Client: The target is the YdhG-like domain-containing protein: MADSRTNAENTAATDAEAQTFTEEERAAMRERAKEQRRSRRASKADGERDVLEKIAEMDEPDRSMAERIHAIIKESAPDLTPRTWYGMPAYAKNGSVVCFFQSAGKFKTRYATLGFNDSANLDDGTMWPTAYALKELTPADEERIRELVKKAVS

The starting nanobody, numbered sequentially, is: QVQLVESGGGVVQAGGSLRLSCAASGSGYKILAMAWYRQAPGNVRRLVAAILIGLNTRNYEDSVRGRFTISRDNAENTVSLQMNSLKPEDTAIYYCNVNSRNRETGVEEESWGQGTQVTVSS

The predicted pose of the binder on its target:
């Protein structure tokens, strides 16, 4: 039931926010939440467009791999926000890049890389991989990536 | 927050060279990437070159590849951009950029320098 710690004590205590608010205040909070969701959707669409432009600039086989990985991430971890990160497709949560695709052609490396930053929840005992070399994507590779991405955001 | 100081900009004739330098300062941060961006009048700021620290790889905008070289000094607190064979289209404000993680909070941030003007006259 409503917490009677008084409205004066219902200060900025975040865990108690629902008990003492008026209907007008609750309506305003709902409207602010709706506005924030709209803004995040618009920002996500802008970031995806930027990522797709970077993917389109890649040569094969990087472009096809990046396209498939983008689709896998969009399906498997829809809360990640696409954005470009130092010229790469990247996928962020709460402003932190969780994973990224580094093309072999643009970076002049022997292979492309699917990399995971420290914000990826991939901990597994005392040692685990944080980057994968990619020369092509088989169906087994795609399934592995799907599971890695789901784990990274879990 | 990492603080950045750029230097090395100026006016140069086409075909000439300049070297930009950016000193990063601050403690308690892990640097993830260092980069140079540029902004020509009427355009958005665009990546010129970047170093990814963990993978030790470099990316270059296609129009500067082969002409510009991004490097990090031995102390790894300074990033430089050697710009050779400059063209009038390279005229822009050049900004140093660093992506860092605060070691105590885990928060990742992009930090920007104030910018240094490069003008290439024909």
């Amino acid at each position: 039931m409503a917490d009677s710690r008084t409205n004066a004590e219902n200060t900025a205590a975040t865990d108690a926010e629902a008990q003492t608010f008026t209907e007008e205040e609750r309506a305003a909070m709902r409207e602010r939440a709706k506005e924030q969701r709209r803004s995040r959707r618009a920002s996500k669409a802008d970031g995806e467009r930027d990522v797709l432009e970077k993917i389109a600039e890649m040569d094969e086989p990087d472009r096809s791999m990046a396209e498939r990985i983008h689709a896998i991430i969009k399906e498997s971890a829809p809360d990640l926000t696409p954005r470009t990160w130092y010229g790469m497709p990247a996928y962020a949560k709460n402003g932190s890049v969780v994973c990224f695709f580094q093309s072999a052609g643009k970076f002049k490396t022997r292979y492309a890389t699917l990399g995971f930053n420290d914000s990826a929840n991939l901990d597994d005992g005392t040692m685990w991989p944080t980057a994968y070399a990619l020369k092509e994507l088989t169906p087994a590779d795609e399934e592995r990536i799907r599971e890695l991405v789901k784990k990274a955001v879990s | 927050q990492v603080q950045l100081v750029e230097s090395g900009g100026g006016v140069v004739q086409a075909g000439g060279s300049l070297r930009l330098s950016c000193a990063a300062s601050g403690s308690g941060y892990k640097i993830l990437a260092m980069a140079w961006y540029r902004q020509a009048p009427g355009n958005v700021r665009r990546l010129v070159a970047a170093i990814l620290i963990g993978l030790n790889t470099r990316n270059y905008e296609d129009s500067v590849r082969g002409r510009f070289t991004i490097s990090r000094d031995n102390a790894e607190n300074t990033v430089s951009l050697q710009m050779n064979s400059l063209k009038p289209e390279d005229t822009a404000i050049y900004y140093c950029n660093v992506n860092s993680r605060n070691r105590e909070t885990g928060v990742e941030e992009e930090s920007w320098g104030q910018g240094t003007q490069v003008t290439v006259s024909s």

All structures and binding outcomes here are computed rather than measured.

The first trial combines L55Y and E110S. What happens?

Consultant: The modelled interaction gets weaker. In the binder's CDR2, Y55 keeps leucine's contact with target F100 and adds A131. In CDR3, S110 gives up glutamate's salt bridge to target R83, and the binder's K30 also loses its bridge to D118. Those lost charge pairs may outweigh the extra packing, but neither mutation is tested alone.

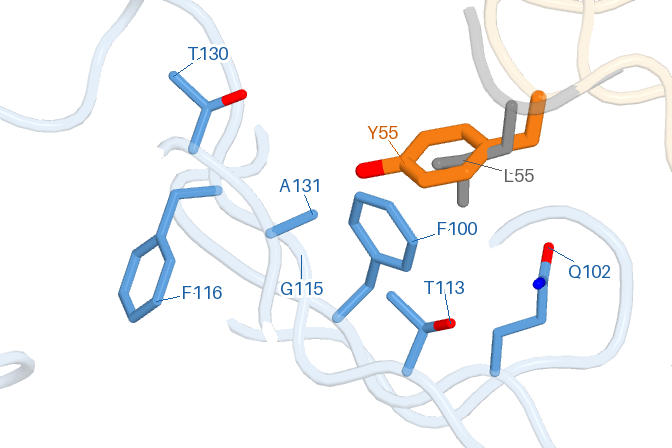
L55Y near target F100 and A131, with the old side chain gray, the new one orange and target residues blue. Each close-up shows one of several predicted models, with close polar atoms joined by dashes; the discussion ignores those that don't recur across predictions.

Client: What about N97R with E108T, both in CDR3?

Consultant: The predicted interaction is far weaker, and no reliable pose emerges. Originally, N97 hydrogen-bonds to and packs against target Y86, while E108 rests on target S96. Arginine may be too long for its site, though the paired change leaves that uncertain.

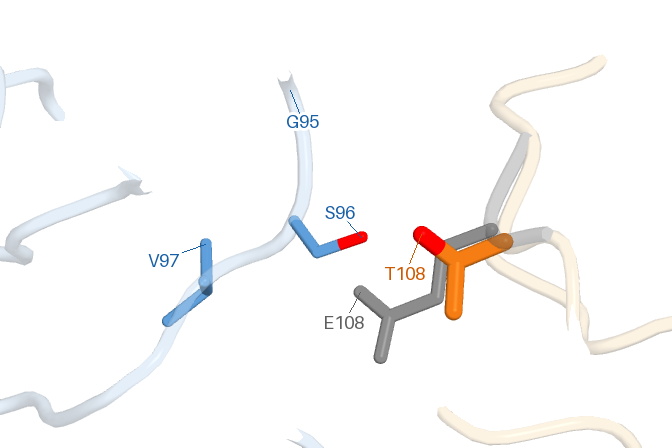
E108T overlaid on the earlier pose, beside target G95, S96 and V97.

Client: And R101N?

Consultant: This strengthens the modelled interaction and becomes the current lead. In CDR3, R101 forms a salt bridge with target D118, which asparagine only grazes, while binder L55 gains contact with T113. The bridge is evidently dispensable, perhaps because immobilizing and desolvating arginine costs as much as the pairing returns.

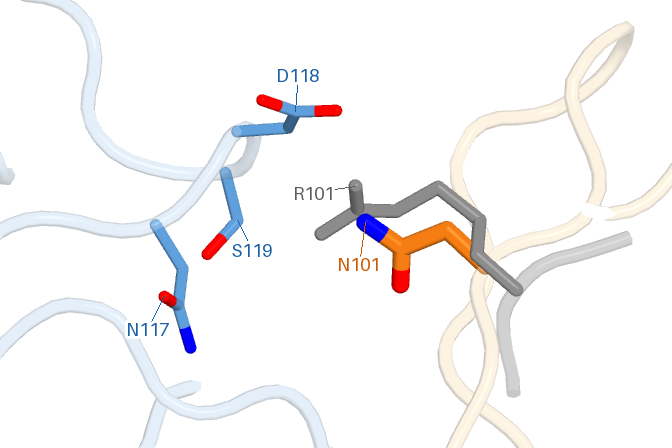
R101N beside target N117, D118 and S119.

Client: What does L52I do in CDR2?

Consultant: Predicted binding gets stronger again, so I52 joins N101 in the current lead. Both isomers pack against target Y86, M88 and F107, so the contacts don't explain the gain. Isoleucine's earlier branch point may fit this hydrophobic patch more snugly.

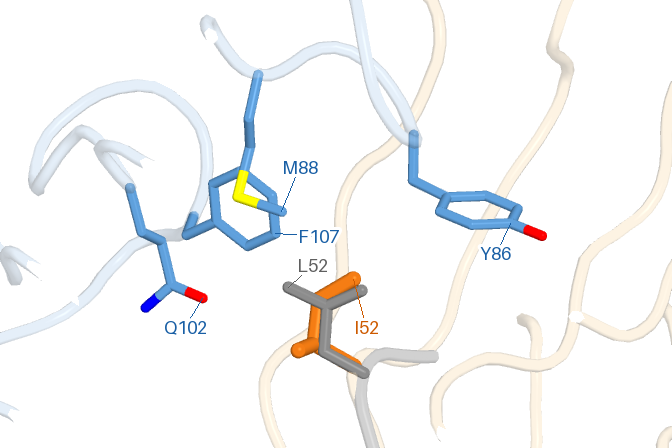
L52I among target Y86, M88, Q102 and F107.

Client: How does N97S fare?

Consultant: It weakens the modelled interaction. Serine scarcely reaches target Y86, losing asparagine's hydrogen bond and packing. Binder E110 picks up a hydrogen bond to Y86, but E108 loses one to W85. Asparagine's length and amide seem well matched to this tyrosine.

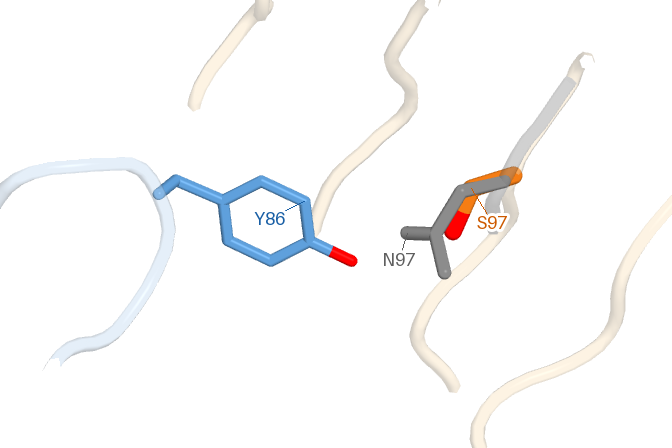
N97S next to target Y86.

Client: And R58K in CDR2?

Consultant: The predicted interaction is essentially unchanged, and the current lead stays. Either positive side chain merely brushes target K106 and F107, so little seems to depend on the choice.

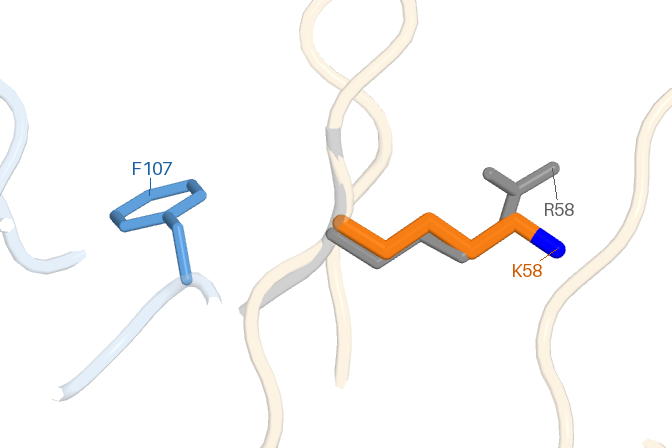
R58K near target F107.

Client: What comes of L55V?

Consultant: A weaker modelled interaction. Leucine spans target F100 and T113, whereas the shorter valine reaches only F100. Binder I52 gains contact with F100, but E108 loses its hydrogen bond to W85. Leucine's extra reach probably helps cover this part of the target's strands.

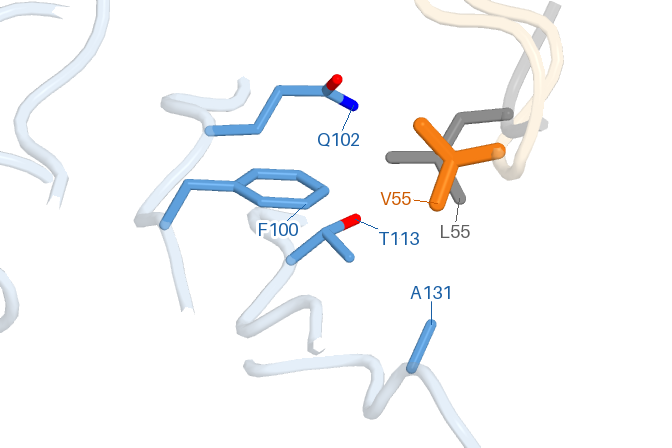
L55V with target F100, T113 and A131.

Client: What about L32I in CDR1?

Consultant: Computed binding holds about level, so the current lead keeps L32. Both side chains lie against target W85, and the binder's N99 loses its contact with that ring at no evident net cost. Either aliphatic shape appears acceptable.

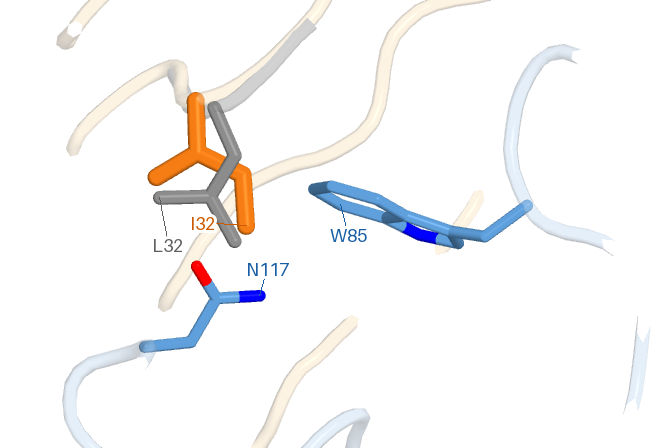
L32I beside target W85 and N117.

Client: Next is A50W with R58P, both in CDR2.

Consultant: The modelled interaction weakens sharply. W50 touches target F107 as well as alanine's partner Y86, while P58 loses arginine's marginal contact. The pose shifts: binder I52 trades Y86 and F107 for W85 and F100, and T57 loses its hydrogen bond to Q102. Tryptophan may crowd Y86, or proline may distort the backbone.

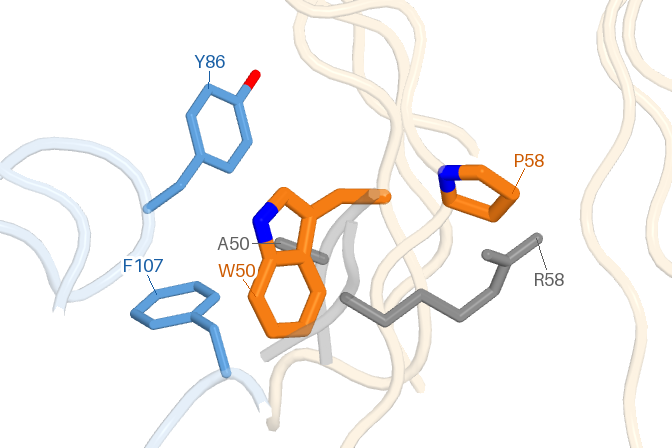
A50W and R58P with target Y86 and F107.

Client: And N99Y with E108K in CDR3?

Consultant: Predicted binding is much weaker, and the binder changes position. Y99 contacts target W85 and Y86, as asparagine does. In the current lead, E108 forms a salt bridge with target R83 and hydrogen bonds to W85, S96 and the V97 backbone. Lysine loses those bonds and pairs with D118, which binder K30 releases. Charge reversal is a plausible cause, but tyrosine's bulk could contribute.

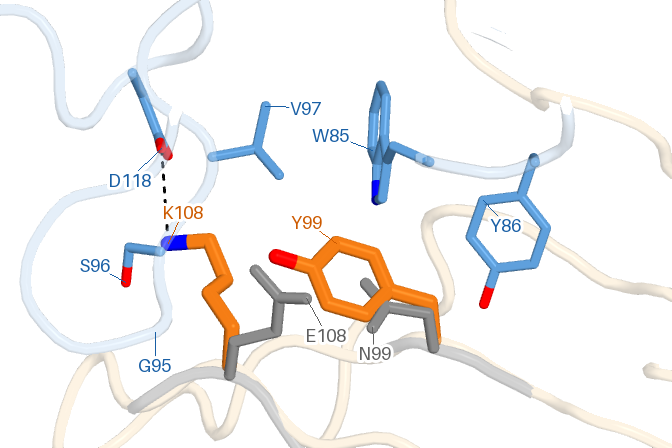
E108K and N99Y near target W85, Y86, S96 and D118, with the old binder overlaid on the new pose.

Client: What happens with I52G and V98W?

Consultant: The modelled interaction gets far weaker, with no dependable pose. Glycine removes the side chain that packs against target Y86, M88 and F107. V98, in CDR3, hardly meets Y86, and tryptophan there might disturb the binder's own packing. Their effects can't be separated.

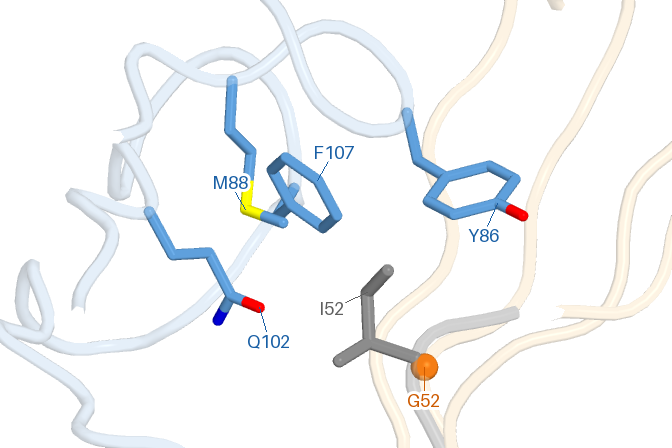
I52G overlaid on the earlier pose, among target Y86, M88 and F107.

Client: How about G54S with N101W?

Consultant: The modelled interaction gets stronger, and both mutations enter the current lead. Position 54, in CDR2, makes no consistent target contact before or after. W101 packs against target D118 and S119, where asparagine only skims D118. A broad ring covering that loop could explain the gain, although serine may help by shaping CDR2.

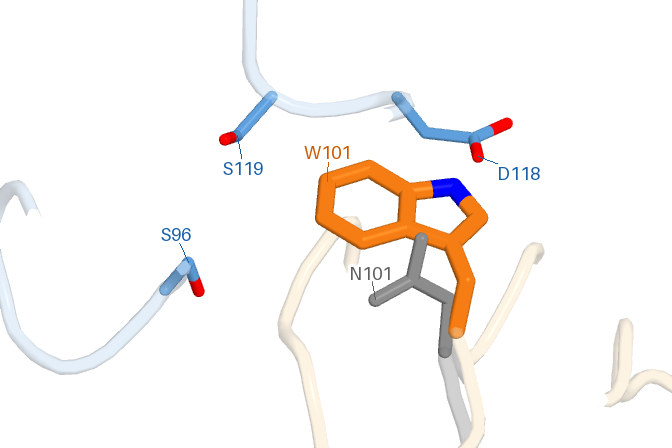
N101W with target S96, D118 and S119.

Client: And A50N with L55N?

Consultant: There is a large drop in predicted binding. N50 still touches target Y86, while N55 exchanges leucine's packing on F100 and T113 for a hydrogen bond to Q102. Binder I52 leaves Y86 and F107, and N59 loses its hydrogen bond to the Y86 backbone. Together, these polar replacements seem poorly suited to a largely hydrophobic surface.

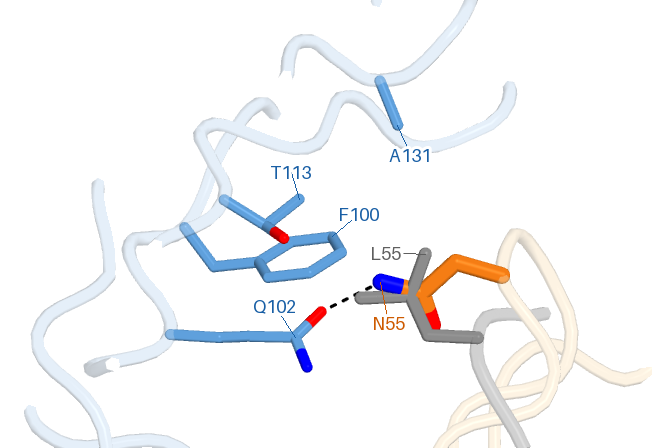
L55N near target F100, Q102 and T113.

Client: What does R58M change?

Consultant: Very little in the modelled interaction, so the current lead stands. Methionine, like arginine, only grazes target F107. Along with the lysine result, this suggests that charge matters little here.

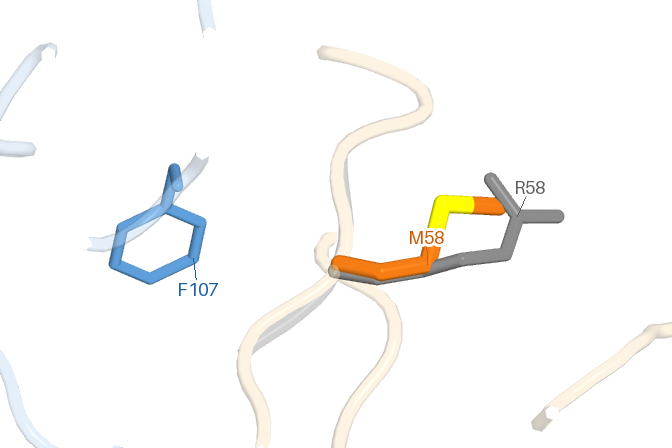
R58M near target F107.

Client: What about A50P with I52Y?

Consultant: Predicted binding weakens. P50 retains alanine's contact with target Y86, but Y52 lies against W85 instead of Y86, M88 and F107. Binder N59 and Y60 also lose their hydrogen bonds to Y86 and K106. The ring may not fit isoleucine's niche, and proline may strain the neighboring backbone.

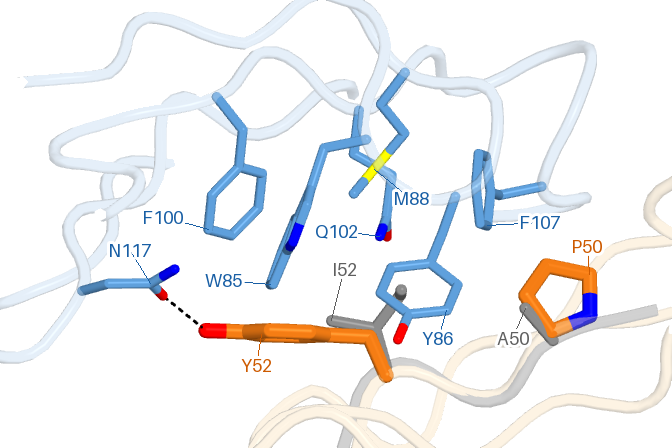
I52Y and A50P with target W85, Y86, M88 and F107.

Client: And T57L with N59E in CDR2?

Consultant: The modelled interaction becomes much weaker, with a shifted pose. Leucine packs on target Q102 and T113 but cannot supply threonine's hydrogen bond to Q102. E59 bonds to Q102 instead, abandoning asparagine's hydrogen bond to the Y86 backbone and its packing on K106 and F107. The original polar pair probably helps align the binder.

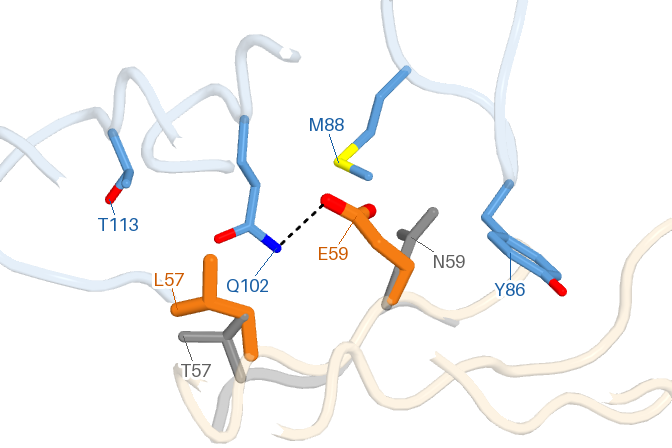
N59E and T57L near target Y86, Q102 and T113, with the old binder overlaid on the new pose.

Client: What does T57G do on its own?

Consultant: It weakens predicted binding. Glycine loses the hydrogen bond to target Q102 and the packing on Q102 and T109, and a new contact between binder I52 and F100 doesn't compensate. Threonine likely earns its place by offering both a hydroxyl and a compact packing surface.

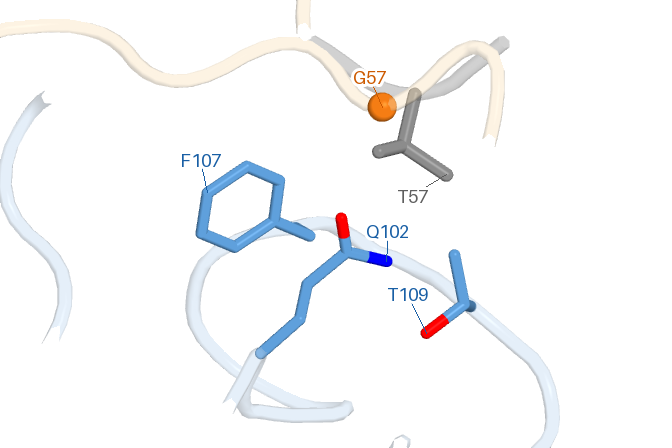
T57G with target Q102, F107 and T109.

Client: How does A35P with L55F fare?

Consultant: The modelled interaction is far weaker, and no pose can be trusted. In the current lead, A35 in CDR1 touches target Y86, and L55 rests on F100 and T113. Proline could disrupt the binder's strand, or phenylalanine could fit poorly; this trial can't distinguish them.

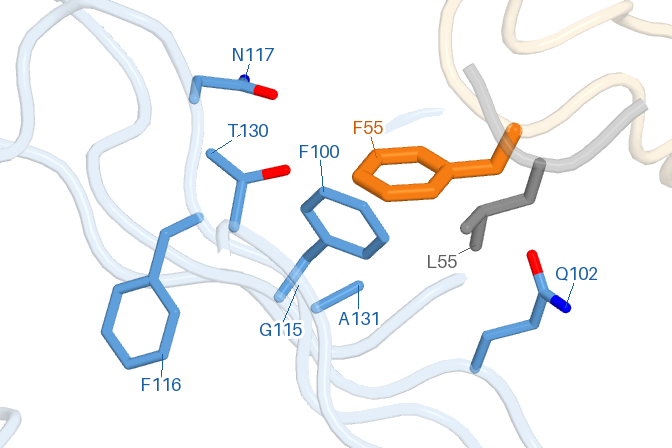
L55F near target F100, Q102 and A131.

Client: Which design is best overall?

Consultant: The one carrying L52I, G54S and R101W, whose predicted interaction is far stronger than the starting design's, with a confidently modelled interface: QVQLVESGGGVVQAGGSLRLSCAASGSGYKILAMAWYRQAPGNVRRLVAAIIISLNTRNYEDSVRGRFTISRDNAENTVSLQMNSLKPEDTAIYYCNVNSWNRETGVEEESWGQGTQVTVSS

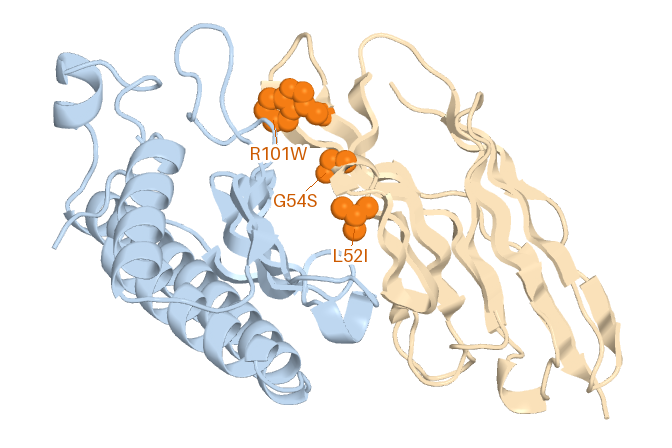
The final complex, with the target pale blue, the binder pale orange and side chains that differ from the start as orange spheres.

Client: So what does this target want from a binder?

Consultant: The predictions favor a close fit around target Y86, supplied by the binder's small A33, A35 and A50, aliphatic L47 and I52, and amides at 59, 97 and 99. Isoleucine is preferred at 52, where it also meets M88 and F107. Leucine at 55 spans target F100 and T113, and threonine at 57 hydrogen-bonds to Q102.

Around that core, the best model pairs binder K30 with target D118 and binder D62 with target K106, while E108 bonds to W85, S96 and V97. At 101, neutral residues fare better than arginine, with tryptophan leading when accompanied by S54. Position 58 accepts lysine or methionine, and 32 accepts isoleucine.

The predictions argue against shortening residues 55, 57 or 97. With less certainty, since these mutations come in pairs, they also disfavor larger residues at 50, glycine or tyrosine at 52, aromatic or polar replacements at 55, prolines near Y86, and giving up N59 or E108.